# Reading a nanobody interface with ThiS

The target is ThiS, a bacterial thiamine biosynthesis protein: MEIRINGREERRKACSIAELVAGRGLTAGSLIVEHNGRIIKQDDWGEVMLGQGDVLEMLNFVGGG

The binder begins as this 125-residue nanobody: QVQLVETGGGLVQAGGSLRLSCAASGRTSSIYVMAWFRQAPGTEREFVALIKDSGITYYADSVKGRFVISRDNDKNMAYLQMNSLKSEDTAIYYCGALEKRVLGGGGFEFTGGYWGQGTQVTVSS

Predicted structure:
């Protein structure tokens, strides 16, 4: 499937927001994820599956590495 | 590059109100998001609210309907109006900011991740 993260398209297999975050090595404490115009809180990342054409902004407040 | 200073913290009774301010200085024209986080002893820092340069806002469920974030782009200020305060709102409140850097090809990156020193809010029962 193709999704757009921070304005760049990526091809990847279906996954949850939690799997995407873990696979990119990001830490949760200062990361805000916006999925299709909605902020998805950390507790819900595992419940939200990414689909074709999804748009994400990953707002990483550096300080939690 | 960007410095953030929080003010407005203090001691307040449950049910009361406080207004926090965050003053940004330095290279402020590229700030995309200003946000408030909080951290109580023994917990991880948690998201409270954010506001984009467009004026779009988001709130944590625990504060929705009680807190209002706002932003004055001309003064490079963000504000958090906290109403109906509860003892569980007791924490150090941190202002954060992210810059947006547009890349070639239509992509962008968020840079900075600037933080203030924090301001203590204590809600007594």
């Amino acid at each position: 499937m193709e999704i757009r993260i921070n304005g760049r398209e990526e091809r990847r297999k279906a996954c949850s927001i939690a799997e995407l975050v873990a696979g990119r090595g990001l830490t949760a404490g200062s990361l805000i994820v916006e999925h299709n115009g909605r902020i998805i809180k950390q507790d819900d990342w595992g419940e939200v599956m990414l689909g074709q054409g999804d748009v994400l902004e990953m707002l990483n407040f550096v300080g939690g590495g | 590059q960007v410095q953030l200073v929080e003010t407005g913290g203090g001691l307040v009774q449950a049910g009361g109100s406080l207004r926090l301010s965050c003053a940004a200085s330095g290279r402020t024209s590229s700030i995309y998001v200003m946000a408030w986080f909080r951290q109580a002893p023994g917990t991880e820092r948690e998201f409270v609210a954010l506001i984009k340069d467009s004026g779009i806002t988001y709130y944590a469920d625990s504060v929705k309907g009680r807190f209002v974030i706002s932003r004055d782009n001309d003064k490079n200020m963000a504000y958090l109006q906290m109403n109906s305060l509860k003892s569980e709102d007791t924490a150090i409140y941190y202002c954060g900011a992210l810059e947006k850097r547009v890349l070639g090809g239509g992509g962008f990156e968020f840079t900075g991740g600037y933080w203030g020193q924090g301001t203590q809010v204590t809600v007594s029962s």

The site spans the target's strand residues I32, E34 and E57 to N60, the loops around N6 and I39, and the tail from F61 onward. It offers acidic side chains beside a hydrophobic patch. Both chains are numbered sequentially, without an antibody numbering scheme.

All structures and binding effects here are computed, and however believable, none has been measured. Each round makes substitutions in the binder's parent sequence, the best design so far, and is compared with it.

## CDR2 and the surrounding loops

What does L50→M + G107→D do in round 1? It is predicted to be neutral, and the parent sequence stays. In CDR2, M50 trades leucine's contact with target I39 for one with L59. In CDR3, D107 rests against target R8, which glycine only grazed, but binder F108 loses its backbone hydrogen bond to target N6. Gains and losses may cancel.

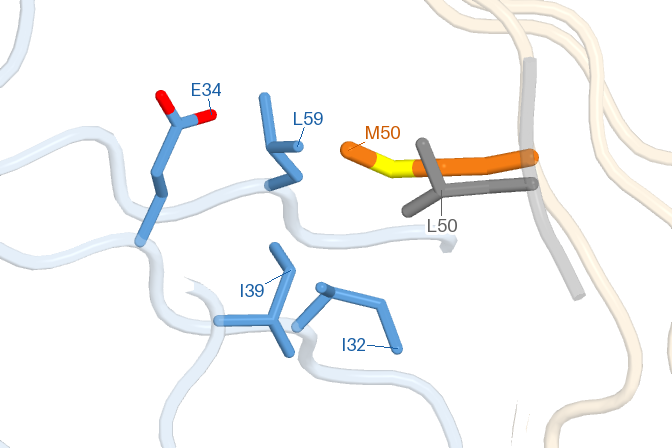
L50→M near target I32, E34, I39 and L59, with the old side chain gray, the new one orange and target residues blue. The close-ups each come from a single predicted structure, whose polar contacts are dashed; a bond that most other predictions lack is treated as absent in the text.

How does Y58→K + L98→A fare in round 2? The pair scores level with the parent sequence and is set aside. Y58 in CDR2 lies against target R38 and I39; lysine keeps I39, forms a salt bridge with E34 and hydrogen-bonds to the G37 backbone. A98 in CDR3 keeps target F61 but gives up L59 and N60, perhaps offsetting those polar gains.

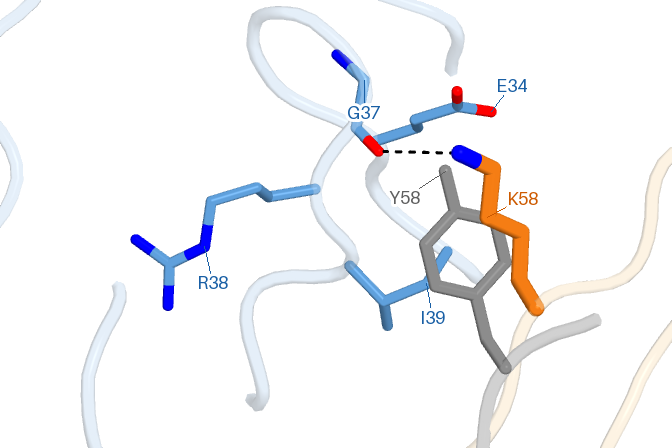
Y58→K with target E34, G37, R38 and I39.

What follows from G96→K, at the base of CDR3, in round 3? Predicted affinity is about unchanged, so glycine remains. Lysine leans on target F61, which glycine scarcely reaches, but binder W115 loses that ring and binder F37 loses target I32. Contacts seem mainly to be redistributed.

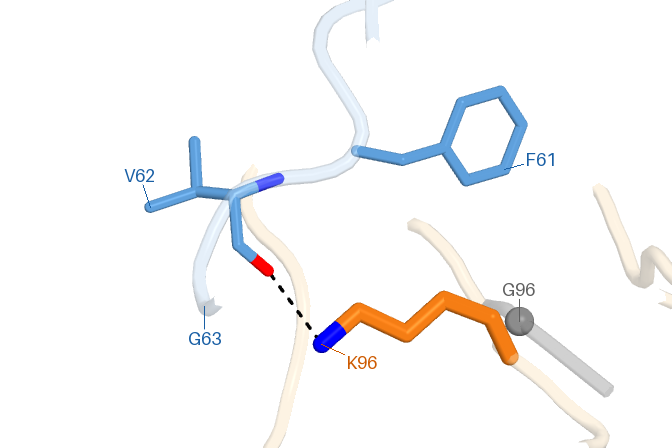
G96→K with target F61, V62 and G63.

And G112→L, further along CDR3, in round 4? The calculation is indifferent, and the substitution is dropped. Glycine brushes target V62, while leucine finds no lasting partner, so its added hydrophobic surface apparently goes unused.

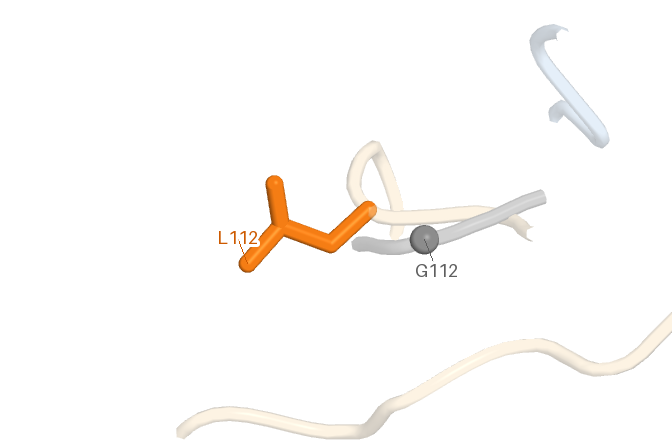
G112→L, with no target residue near enough to draw.

What happens with A35→L + L50→G in round 5? This is a poorer predicted binder and is discarded. In the parent sequence, A35 in CDR1 touches target F61 and L50 touches target I39. The variant cannot be placed reliably on the target, so no new contacts are available to explain the result.

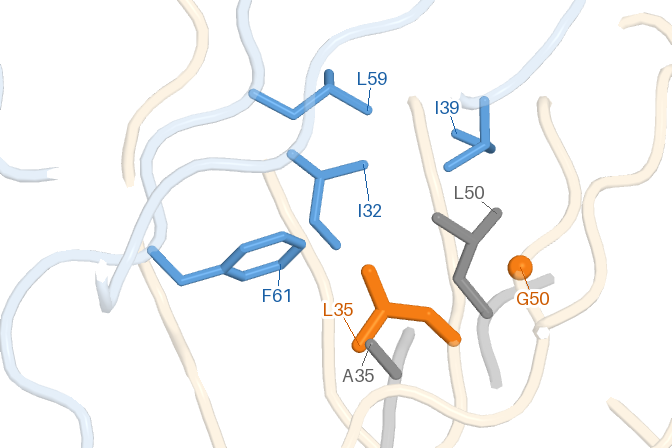
A35→L + L50→G with target I32, I39, L59 and F61.

## Facing target E34 and the E57 strand

How does F110→S in CDR3 compare in round 6? It scores about the same, leaving the parent sequence in place. The ring covers target N6, E57, M58 and L59; serine replaces all that with a hydrogen bond to the M58 backbone, while binder Y58 gains one to target E34. The ring appears dispensable despite its broad contact.

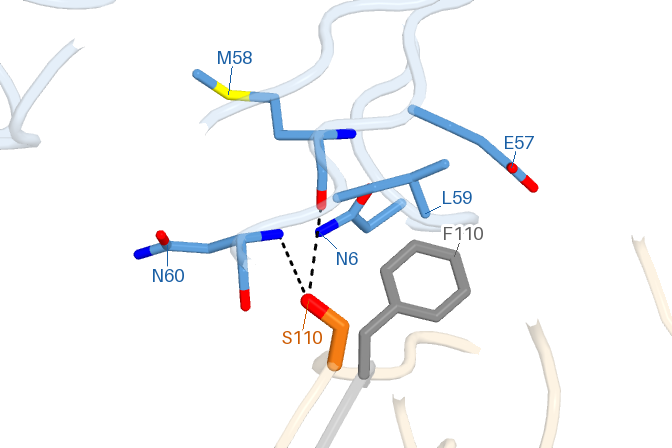
F110→S with target N6, E57, M58, L59 and N60.

What does Y58→Q bring in round 7? It is predicted to be neutral and is not kept. Glutamine gives up target R38, retains I39 and hydrogen-bonds to the G37 backbone. That bond evidently offers no net advantage over tyrosine's packing.

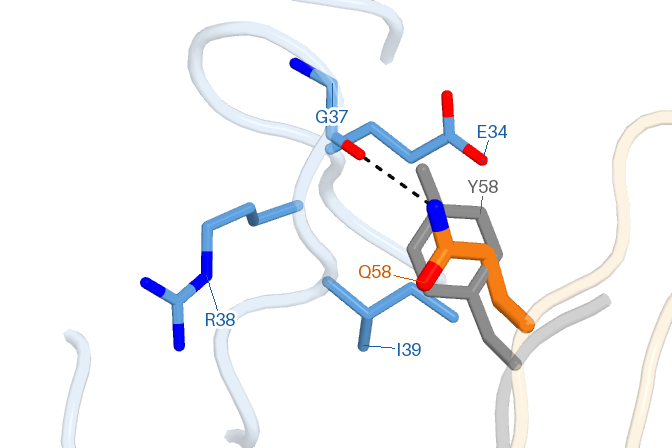
Y58→Q with target E34, G37, R38 and I39.

What about F110→H in round 8? No real change in affinity is expected, and phenylalanine stays. Histidine hydrogen-bonds to target E57 and still touches L59, but loses N6 and M58. As with serine, a polar bond seems to substitute for packing without improving on it.

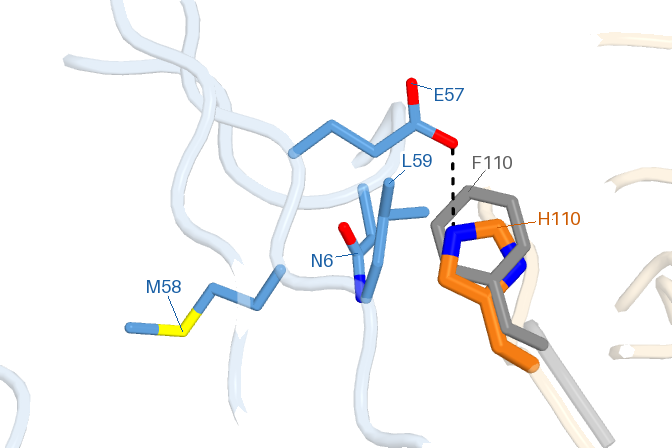
F110→H with target N6, E57, M58 and L59.

Where does Y58→R + G113→S lead in round 9? The pair is expected to enhance affinity and becomes the parent sequence. Arginine leaves target R38, lies along E34, G37 and I39, forms a salt bridge with E34 and hydrogen-bonds to the G37 backbone. In CDR3, where glycine made only faint contact, S113 touches target F61 and hydrogen-bonds to the V62 backbone. Both offer plausible gains, and this round cannot divide the credit.

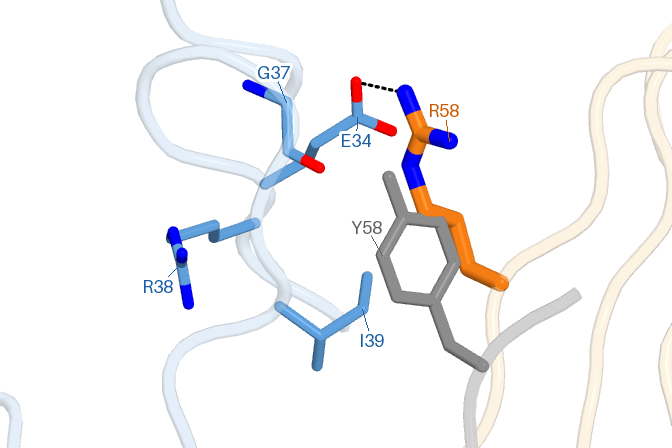
Y58→R with target E34, G37, R38 and I39.

What is the effect of R58→G + A97→Y in round 10? The calculation disfavors it, so neither is adopted. Glycine surrenders the links to target E34 and G37 and only skims I39. In CDR3, Y97 engages target F61 as little as alanine does. Losing arginine's interactions is the likelier cause, though it is not isolated.

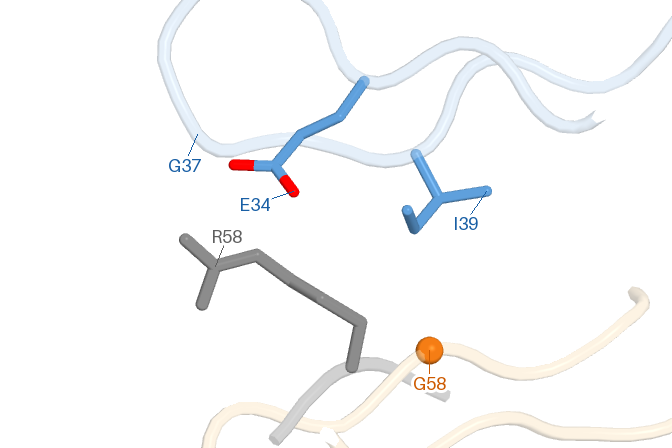
R58→G with target E34, G37 and I39.

How does F110→L fare in round 11? It scores far above the parent sequence and replaces it. Both side chains touch target L59, by now the ring's only steady partner. Elsewhere, binder L103 gains target R8 and binder V33 loses target F61. These shifts hardly explain so large a gain. Leucine may fit the space better than either ring while offering hydrophobic surface that serine lacks.

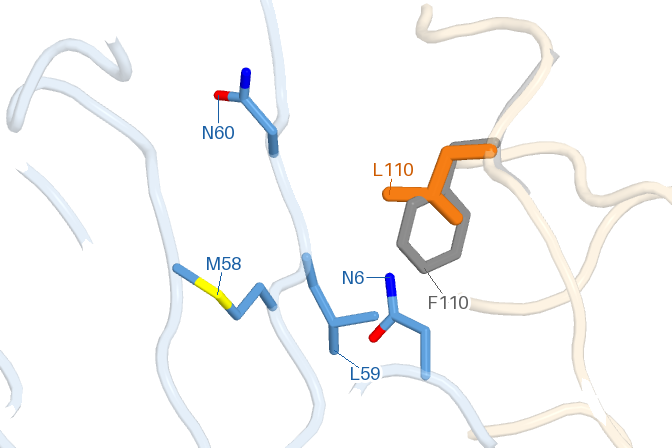
F110→L with target N6, M58, L59 and N60.

## Around target L59 and F61

What does A35→L + S113→N do in round 12? It is predicted to be strongly deleterious and is rejected. L35 touches target F61, as alanine does. N113 touches target F61 and V62 but lacks serine's backbone hydrogen bond. Binder F37 and W115 also lose target S30, and binder L98 loses target N60, suggesting that extra bulk displaces the neighbors.

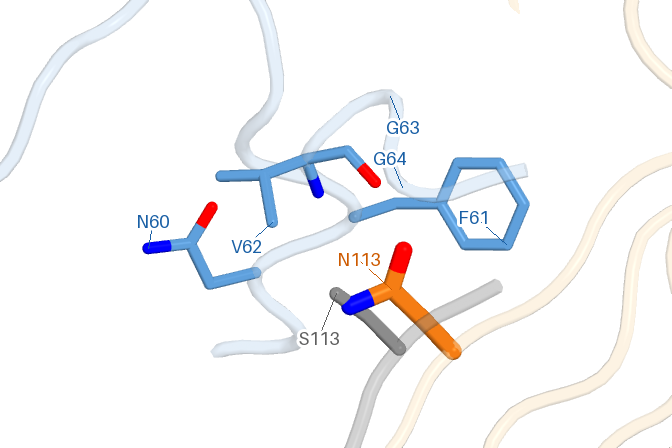
S113→N with target N60, F61, V62, G63 and G64.

What comes of L50→N + L110→Y in round 13? The variant is a far poorer predicted binder, so both leucines stay. N50 replaces faint hydrophobic contacts with a hydrogen bond to target E34. Y110 keeps target L59 and adds M58, bonding to its backbone, while binder L103 loses target R8. Burying polar groups or restoring a ring may cost more than the new bonds return.

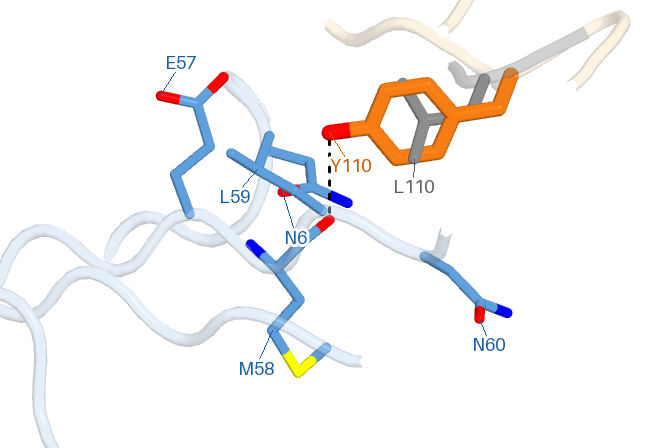
L110→Y with target N6, E57, M58, L59 and N60.

And L98→V + S113→W in round 14? The pair scores below the parent sequence and is dropped. The shorter V98 keeps target F61 but loses L59 and N60. W113 lies against target F61 and V62, exchanging serine's bond to the V62 backbone for one to the N60 backbone. Since A98 loses the same contacts in a neutral pair, the shortening alone is an uncertain explanation.

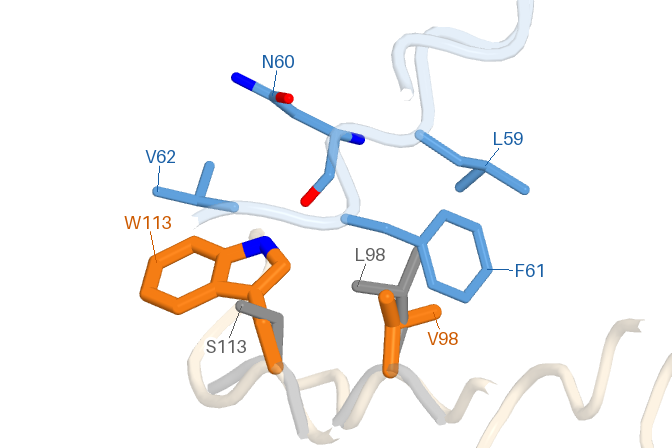
L98→V + S113→W with target L59, N60, F61 and V62.

## The acidic residues, the N6 loop and their neighbors

How does R58→Y + F108→Y compare in round 15? It is expected to reduce affinity and is not retained. Y58 preserves arginine's partners, but the salt bridge to target E34 becomes an ordinary hydrogen bond. In CDR3, Y108 keeps the backbone bond to target N6 and adds a hydrogen bond to E57, while binder W115 loses its bond to the target G63 backbone. The missing charge may matter, though either substitution could be responsible.

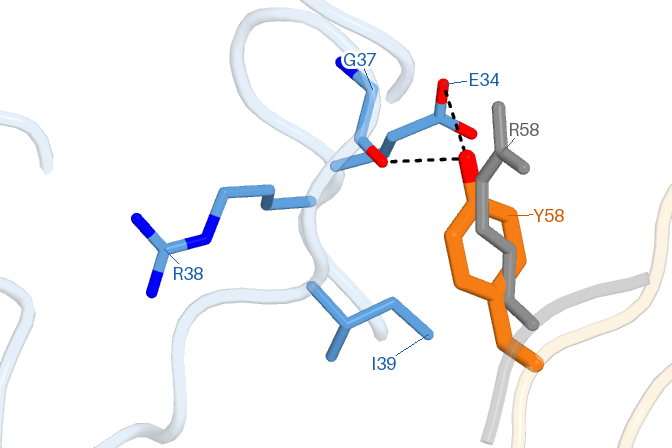
R58→Y with target E34, G37, R38 and I39.

What does F108→E do in round 16? The calculation strongly disfavors it, and F108 remains. The backbone bond to target N6 survives, but the ring's packing against N6 and E57 disappears, and the new carboxylate sits close to that of E57. Lost packing and charge repulsion probably both contribute.

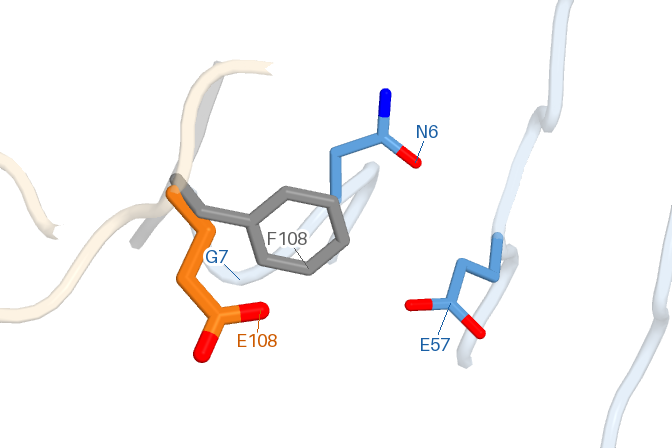
F108→E with target N6, G7 and E57.

What follows from L50→I + L98→F in round 17? This variant scores far below the parent sequence, which stands. I50 is as peripheral as leucine, and F98 meets the same target residues as before, L59, N60 and F61. Binder F108, however, loses its backbone bond to target N6. That bond is also lost in the neutral first round, so the contacts leave this large drop mostly unexplained.

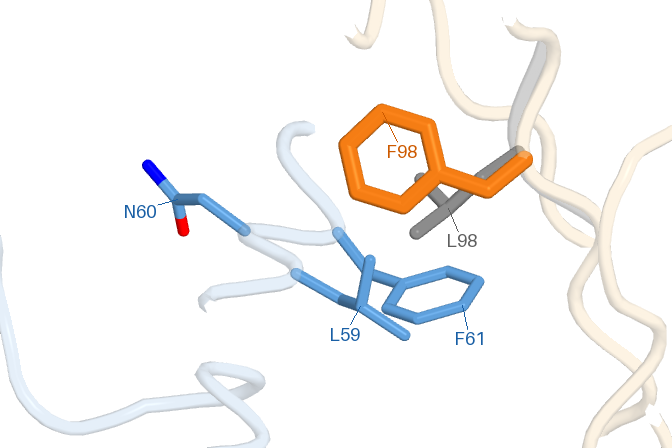
L98→F with target L59, N60 and F61.

How does Y32→E + F108→Y fare in round 18? It is predicted to be deleterious and is set aside. Y32 in CDR1 rests against target E57 and hydrogen-bonds to it; glutamate holds no steady contact, plausibly because the two acids repel. Y108 adds side-chain hydrogen bonds to target N6 and E57, but these do not rescue the pair.

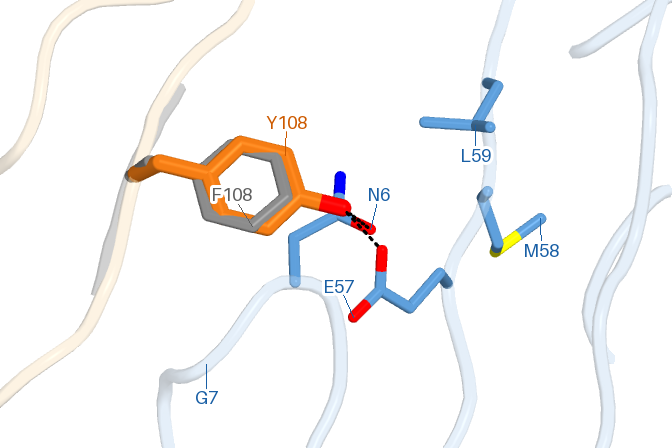
F108→Y with target N6, G7, E57, M58 and L59.

## The complete interface

The best design comes from round 11 and carries Y58→R + F110→L + G113→S. It scores far above the starting nanobody, with a confidently predicted interface.

Its sequence is: QVQLVETGGGLVQAGGSLRLSCAASGRTSSIYVMAWFRQAPGTEREFVALIKDSGITRYADSVKGRFVISRDNDKNMAYLQMNSLKSEDTAIYYCGALEKRVLGGGGFELTGSYWGQGTQVTVSS

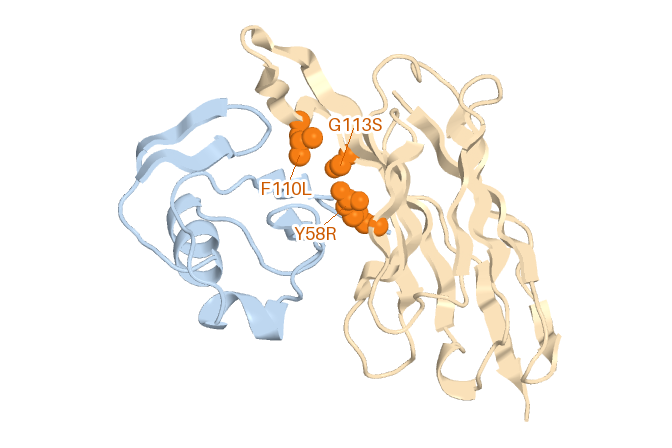
The final complex, with the target pale blue, the binder pale orange and side chains that differ from the start as orange spheres.

The predictions favor hydrophobic cover of well-matched size over target L59 and F61, supplied by binder V33, A35, L98, L110 and W115. Leucine at 110 is the clearest single gain. Framework residues F37 and F47 extend the cover across target I32.

The target's acids are best met by positive or hydrogen-bonding partners: binder K52 bridges E34 and E57, R58 pairs with E34, and Y32 bonds to E57. Binder F108 suits the N6 loop, while small, polar S113 joins W115 in bonding to the backbone of the target's tail.

The calculation argues most directly against an acid at binder 108, beside target E57. Enlarging binder 35, 98 or 113, placing tyrosine at 108 or 110, and removing R58 or Y32 also look unfavorable, though only as parts of paired substitutions. Extra hydrogen bonds alone do not reliably improve predicted affinity.